Antibody Fv designs against Sesquipedalian from Anaeramoeba flamelloides

Target sequence: MSQQTKTKTKNETKTKEGYLFRKKVIGWKKNYFCLNGVNLTFYESRENKKLLGTIDISEAHMLPETDEKNSKHSFILTLHLPGGKSIKVSTDTQFNRDLWMKHIEENQEQTSEEN

Starting Fv, with each chain numbered sequentially: VH: EVQLQESGPSLVKPSQTLSLTCSVTGDSITSGAISWIRKFPGNKLEYMGYILYSGSPYYHPSLKSRISITRDTSKNQYYLQLNSVTTEDTATYYCARLDLDYWGQGTSVTVSS VL: DIVLTQSPATLSVTPGDSVSLSCRASQSVSINLHWYQQKSHESPRLLIKYASTLESGIPSRFSGSGSGTDFTLSINSVETEDFGMYFCQQDSSNPVTFGGGTKLEIK

Folding the sequences together gives this model.
Amino acid sequence: MSQQTKTKTKNETKTKEGYLFRKKVIGWKKNYFCLNGVNLTFYESRENKKLLGTIDISEAHMLPETDEKNSKHSFILTLHLPGGKSIKVSTDTQFNRDLWMKHIEENQEQTSEEN
Amino acid sequence: EVQLQESGPSLVKPSQTLSLTCSVTGDSITSGAISWIRKFPGNKLEYMGYILYSGSPYYHPSLKSRISITRDTSKNQYYLQLNSVTTEDTATYYCARLDLDYWGQGTSVTVSS
Amino acid sequence: DIVLTQSPATLSVTPGDSVSLSCRASQSVSINLHWYQQKSHESPRLLIKYASTLESGIPSRFSGSGSGTDFTLSINSVETEDFGMYFCQQDSSNPVTFGGGTKLEIK
């Protein structure tokens, strides 16, 4: 008699969502971000899904910074994109910035393996 | 596939150091970030800390004086060390991916004379 | 530390009942509230992330709602495999914390 063995499949590309503060010319704006594959899309809010932009992160270079002087925007992540473009976001905890970095890196690696 | 498996002693004496290993298969250690969590008798869960793919750890403040989380990139292994244990450290210890979306099976540790 | 208070502590039901489990945070956690199931002798399994997003592979009878301080996990038509412990977890503020759990048991 065989016992059914469940084998964990390789992790699928996971979605990541949540609020991030997006750097504007002056100050920061709280926006709702969704990462699906290499598409990082952001909206006005979770409730008001007015699309503000979509970013291809497949070739993004991540630069984390910590601003110890700013408790609301202490944990900064800059995504440097091809063509000299960038987007800067921040979180109020290191855990949430690190979690965003993890998901972006995993989705970059998984896309490369598939191609 | 990612799989996580905790290992280490099931019995530790008070005042000793608890040392546990989380073995990860199916991933590059450079892309892995691991959390350690424990569940006490009575079903209370406590987040202990994490280590990033860069090697930078974070520790729960209540444990900071006696906890160490490290890794060995050549072995795809992550380590938890908890010094000066007491019977209050009796728990099931889990490693999990950083976002807690996948947990290892857990390993039961009793701290007793 | 953000305290998550789950109620009730134990919920006894018959398969087929629909139930709601409560998690209340001591301060706002926005949508950074997640729900886990833990059956006997198993590891926790993520059910709901970000208050209301169903994790891939989780049956649609599970749903989550709430934001800020008050959150609910709902199970429509409980099945026999659903009995076990349910935990909420926040990662809005350090340290990450868990609720005390709700035990869902057969009546």

All structures and binding effects here are computed, not measured, and may be mistaken.

1. What heavy-chain L98M with light-chain N32S does to predicted binding, relative to the starting parent, is reduce it. Met98 meets the same target helix residues as Leu98: Phe95, Asp98, Leu99 and Lys102. Ser32 gives up a faint contact with target Asn96. Elsewhere in the light chain, Ser30 gains a hydrogen bond to target Lys30, while Tyr50 and Thr53 loosen their hold on target Glu17, which may account for the decline.

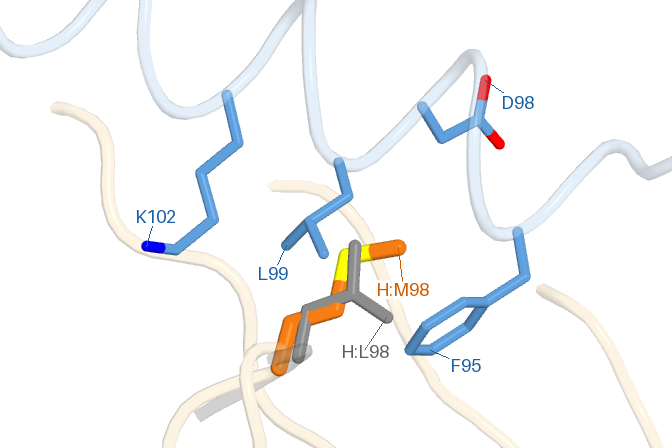
Heavy-chain L98M, old side chain in gray and new in orange, with target Phe95, Asp98, Leu99 and Lys102 in blue. Here and below, any dashes link polar atoms that lie close in one sampled model; only those that persist from model to model count as bonds in the text.

2. The verdict on heavy-chain L98F with D99M is sharply reduced predicted binding, and no reliable pose emerges. In the parent, Asp99 lies against target Leu99, forms a salt bridge with Lys102 and hydrogen-bonds to His103. Methionine cannot reproduce those polar contacts, and phenylalanine may crowd the helix next door.

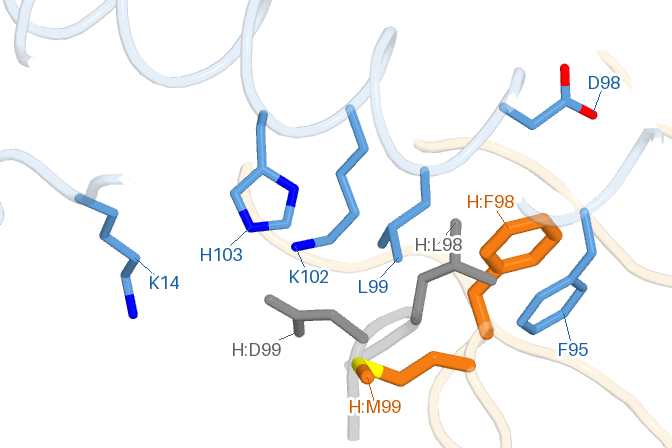
Heavy-chain L98F and D99M with target Lys14, Phe95, Asp98, Leu99, Lys102 and His103.

3. The computed binding call for heavy-chain L98W and D101N with light-chain D91L is a large loss. The Fv cannot be placed with confidence, so any explanation rests on the parent. There, Asp101 pairs with target Lys14, and Asp91 touches target Phe95 while its backbone hydrogen-bonds to Asn96. The edits remove both charges and put a bulky indole beside the helix.

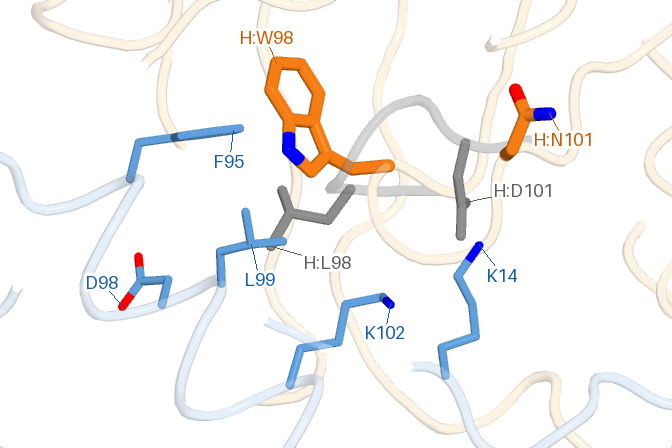
Heavy-chain L98W and D101N laid onto the parent's pose, with target Lys14, Phe95, Asp98, Leu99 and Lys102.

4. Scoring heavy-chain D101N with light-chain Y50F suggests much poorer binding, with the pose left uncertain. The parent's Tyr50, in CDR-L2, rests against a target strand at Glu17 and hydrogen-bonds to Lys16 and the Glu17 backbone, while its own backbone bonds to Arg46. Phenylalanine lacks the hydroxyl and Asn101 lacks the charge that pairs with target Lys14, so either edit could be responsible.

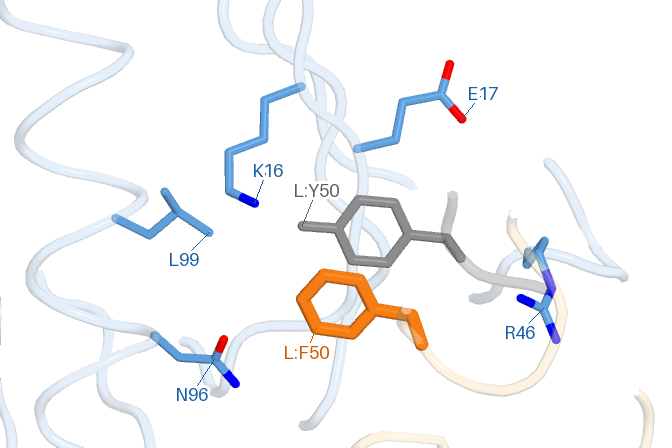
Light-chain Y50F with target Lys16, Glu17, Arg46, Asn96 and Leu99.

5. Were the binder to take on heavy-chain D99Y and Y102T, the expected result would be a large loss of binding. No dependable complex is found. Tyr102 has no stable contact in this parent, so suspicion falls on position 99, where a large neutral ring replaces the carboxylate serving target Lys102 and His103.

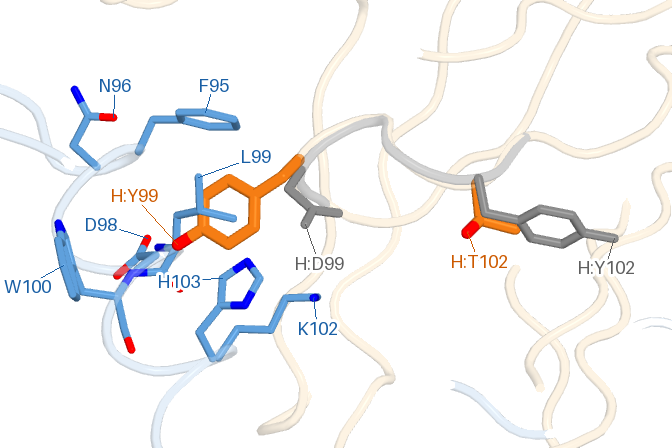
Heavy-chain D99Y and Y102T laid onto the parent's pose, with target Phe95, Asp98, Leu99, Lys102 and His103 among the residues drawn.

6. What light-chain N32L, Y50E and S93G do to modelled binding is reduce it. Positions 32 and 93 only graze target Asn96 and Thr93, before and after. Glu50 forms a salt bridge with target Lys16 and still touches Glu17, but the tyrosine's hydrogen bonds disappear, as do the contacts of light-chain Thr53 with target Glu17 and Arg46. The new ion pair seems a poor exchange for that network.

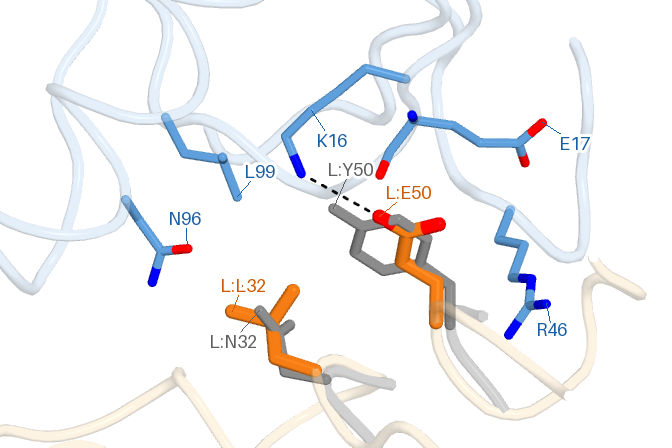
Light-chain Y50E and N32L with target Lys16, Glu17, Arg46, Asn96 and Leu99.

7. The predicted verdict on heavy-chain L98V with light-chain I31A and S52D is greatly reduced binding, without a trustworthy pose. The parent's Ile31, in CDR-L1, nestles against target Tyr19, Tyr32 and Arg46, and Ser52 hydrogen-bonds to that arginine. Valine and alanine shorten two hydrophobic side chains, probably leaving gaps that an aspartate near the arginine cannot offset.

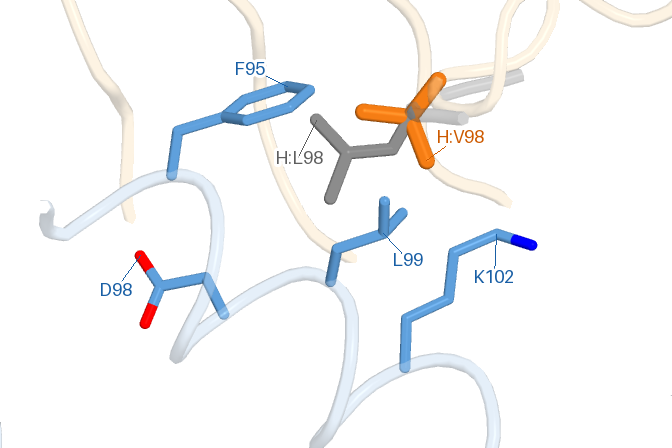
Heavy-chain L98V with target Phe95, Asp98, Leu99 and Lys102.

8. The binding call for heavy-chain Y53W, R97Y and L98Y is a large predicted loss, and the docking is unresolved. Tyr53 has no lasting contact in the parent. Arg97 sits near target Lys14 and Lys102, so removing its charge should ease repulsion. Any such relief may be outweighed by a poor fit of tyrosine in the place of Leu98.

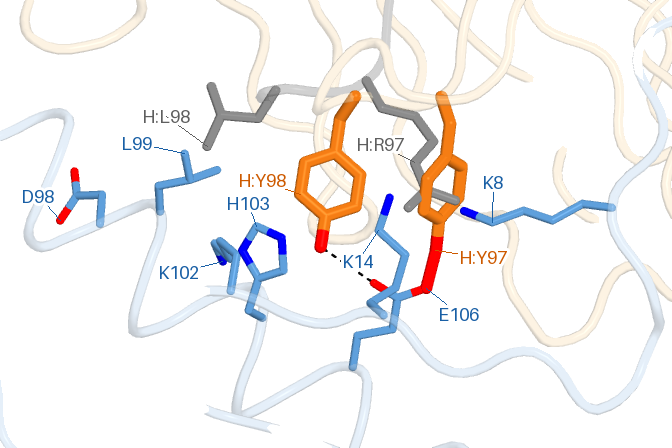
Heavy-chain L98Y and R97Y with target Lys8, Lys14, Asp98, Leu99, Lys102, His103 and Glu106.

9. Scoring light-chain S30M with I31Y suggests far poorer binding, and the model settles on no clear pose. The parent's Ser30 only brushes target Tyr19 and Lys30, whereas Ile31 fits against Tyr19, Tyr32 and Arg46. Both replacements are larger, and this surface may not accommodate them.

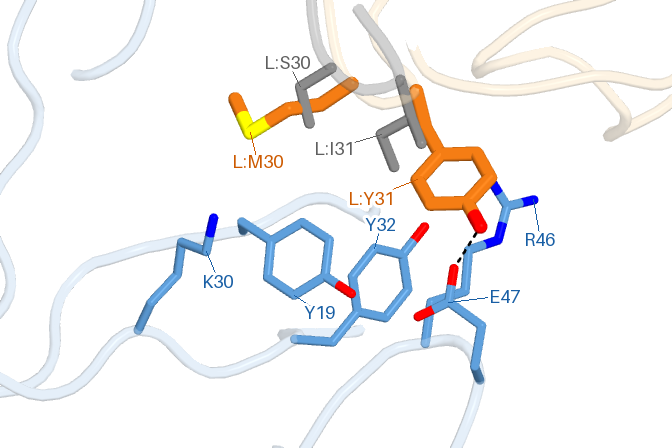
Light-chain I31Y and S30M with target Tyr19, Lys30, Tyr32, Arg46 and Glu47.

10. Were the binder to take on light-chain D91S, S93N and N94Y, predicted binding would fall steeply. The complex is too uncertain to read. In the parent, these CDR-L3 residues meet the start of the target helix: Asp91 contacts Phe95 and Asn96, Asn94 leans on Thr93, and Ser93 skims it. Changing them together may spoil the loop's fit.

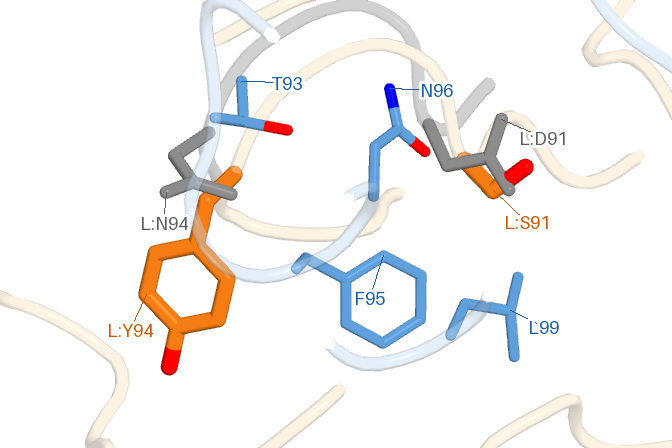
Light-chain D91S and N94Y with target Thr93, Phe95, Asn96 and Leu99.

11. What heavy-chain D101N and Y102G with light-chain D91E do to computed binding is reduce it greatly, leaving no credible pose. Glu91 keeps its charge but needs more room beside target Phe95. Asn101 forfeits the salt bridge to target Lys14, and glycine may loosen the base of CDR-H3. These effects cannot be separated.

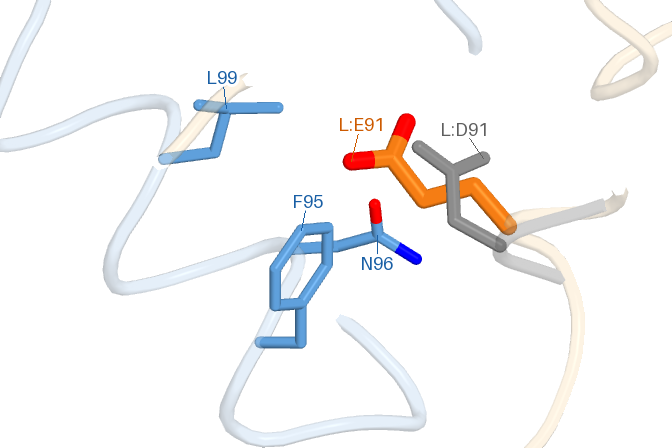
Light-chain D91E laid onto the parent's pose, with target Phe95, Asn96 and Leu99.

12. The verdict on heavy-chain Y53R and R97E with light-chain S52Q is greatly improved predicted binding. Arg53 forms salt bridges with target Glu105 and Glu109, where tyrosine had no stable partner. Reversing the charge at 97 replaces repulsion from target Lys14 and Lys102 with a salt bridge to Lys8, although Glu97 lies near the like-charged Glu106. Gln52 rests against target Arg46 instead of hydrogen-bonding to it. Better charge matching is the likely explanation, though no edit is isolated. This design becomes the parent, with all three edits.

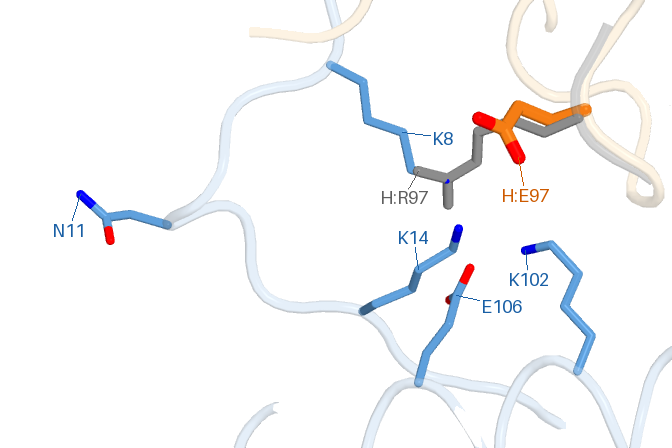
Heavy-chain R97E with target Lys8, Asn11, Lys14, Lys102 and Glu106.

13. The computed binding call for heavy-chain L52Y with R53N is a gain. Leu52 touches only target Asp98, whereas Tyr52 extends along the helix over Asp98, Met101 and Lys102, hydrogen-bonding to Glu105 and the Lys102 backbone. Asn53 surrenders the arginine's salt bridges and just grazes Glu105. The tyrosine's broad ring and polar tip appear to more than repay that loss. Both edits carry forward into the new parent.

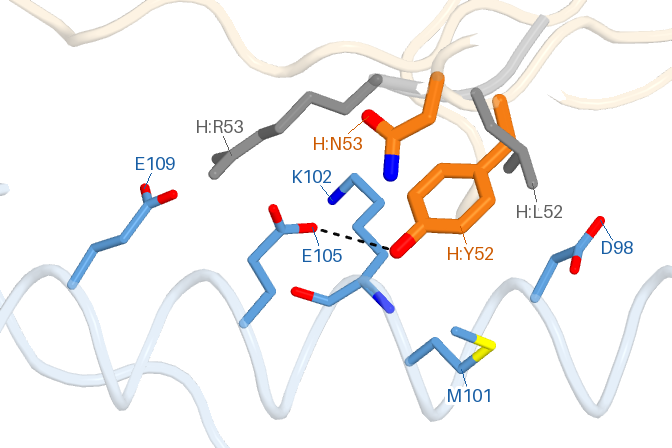
Heavy-chain L52Y and R53N with target Asp98, Met101, Lys102, Glu105 and Glu109.

14. Scoring heavy-chain S31Y and D99N with light-chain Y50W suggests much poorer binding. Tyr31 lies against target Glu106 and Glu109, where serine hardly reached Glu106. Asn99 touches target Leu99 and His103 but loses the Lys102 salt bridge and the His103 hydrogen bond. Trp50 covers target Lys16 and Glu17 and keeps the backbone bonds, yet no longer hydrogen-bonds to Lys16. Added surface apparently cannot replace these polar contacts.

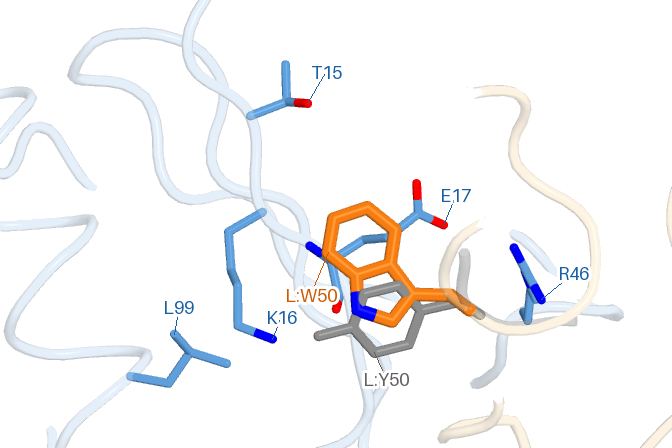
Light-chain Y50W with target Thr15, Lys16, Glu17, Arg46 and Leu99.

15. Were the binder to take on heavy-chain D99K with light-chain Y50R, the predicted result would be a severe loss of binding, with no convincing pose. Judging from the parent, Lys99 would face target Lys102, turning attraction into repulsion. Arg50 would trade the tyrosine's ring and hydroxyl for a positive charge near target Lys16 and Arg46.

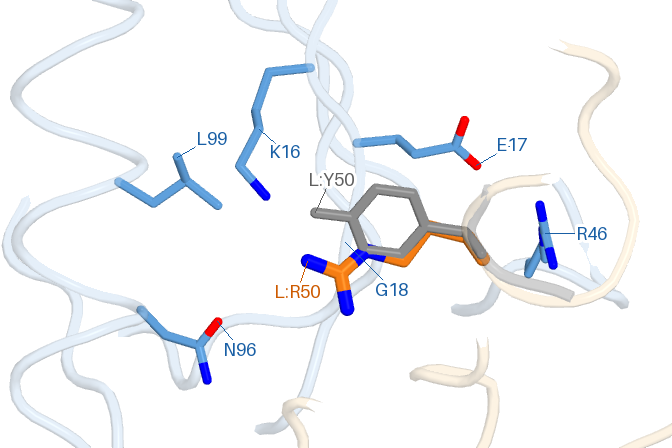
Light-chain Y50R laid onto the parent's pose, with target Lys16, Glu17, Gly18, Arg46, Asn96 and Leu99.

16. What heavy-chain Y102R with light-chain Y50F and S92A does to predicted binding is reduce it. In this parent, Tyr102 lies against target Lys6, Thr7 and Lys8, a positive loop where Arg102 finds no stable contact. Phe50 keeps its packing with target Glu17 and its backbone bond to Arg46, but loses the bonds to Lys16 and the Glu17 backbone. Ala92, like serine, only skims the target. A new salt bridge from heavy-chain Glu97 to target Lys14 seems insufficient compensation.

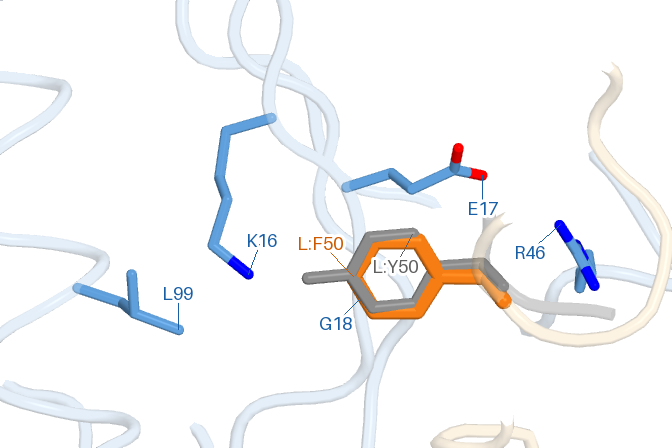
Light-chain Y50F with target Lys16, Glu17, Gly18, Arg46 and Leu99.

17. The modelled verdict on heavy-chain Y50N and E97D with light-chain I31A is sharply reduced binding, and the pose is indeterminate. The parent's heavy-chain Tyr50 covers target Phe95 and Asp98, hydrogen-bonding to Asp98 and the backbone of Gln94 and Phe95. Glu97 here pairs with target Lys102, and Ile31 meets Tyr19, Tyr32 and Arg46. Each replacement is shorter and may fall short of its partners.

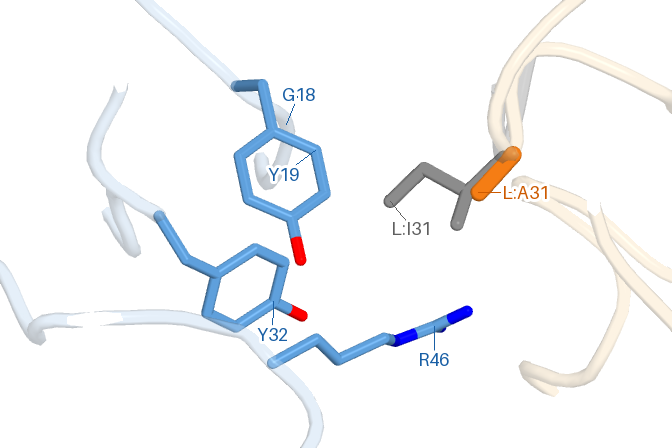
Light-chain I31A laid onto the parent's pose, with target Gly18, Tyr19, Tyr32 and Arg46.

The best design is design 13, which has a confidently modelled interface and is predicted to bind far better than the start. It carries heavy-chain L52Y, Y53N and R97E and light-chain S52Q.

Final sequence: VH: EVQLQESGPSLVKPSQTLSLTCSVTGDSITSGAISWIRKFPGNKLEYMGYIYNSGSPYYHPSLKSRISITRDTSKNQYYLQLNSVTTEDTATYYCAELDLDYWGQGTSVTVSS VL: DIVLTQSPATLSVTPGDSVSLSCRASQSVSINLHWYQQKSHESPRLLIKYAQTLESGIPSRFSGSGSGTDFTLSINSVETEDFGMYFCQQDSSNPVTFGGGTKLEIK

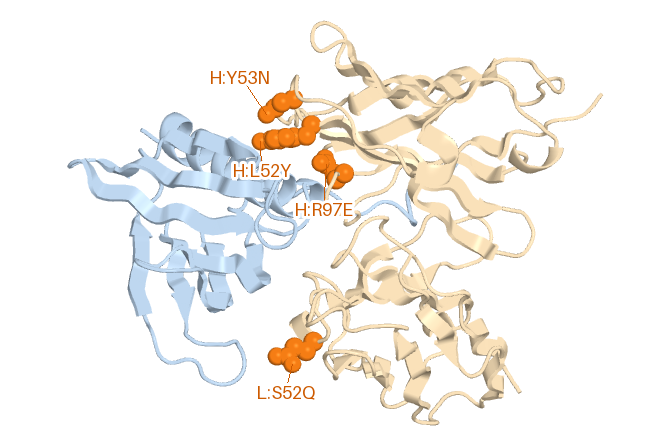
The whole final complex, with the target pale blue, the binder pale orange and the side chains that differ from the start as orange spheres.

The predictions favor a binder that holds both the target helix and the neighboring strands. On the helix, they favor leucine at heavy-chain 98, against target Phe95 and Leu99, and tyrosines at heavy-chain 50 and 52, which combine packing with hydrogen bonds from Gln94 to Glu105. Target Lys102 suits acidic partners, here heavy-chain Glu97 and Asp99. Light-chain Asp91 and Asn94 hold the helix's start.

On the strands and the nearby Arg46 loop, the favored light-chain residues are a medium-sized hydrophobic Ile31, Tyr50 with its hydroxyl, and polar Gln52 and Thr53. Heavy-chain Tyr102 adds contact with the target's lysine-rich N-terminal loop.

The predictions discourage positive charge facing the target's lysines, removing the acid at heavy-chain 99 or 101, and replacing heavy-chain Leu98 or light-chain Ile31, Tyr50 or Asp91 with the alternatives tried. Because every design combines edits, these preferences for individual positions remain inferences.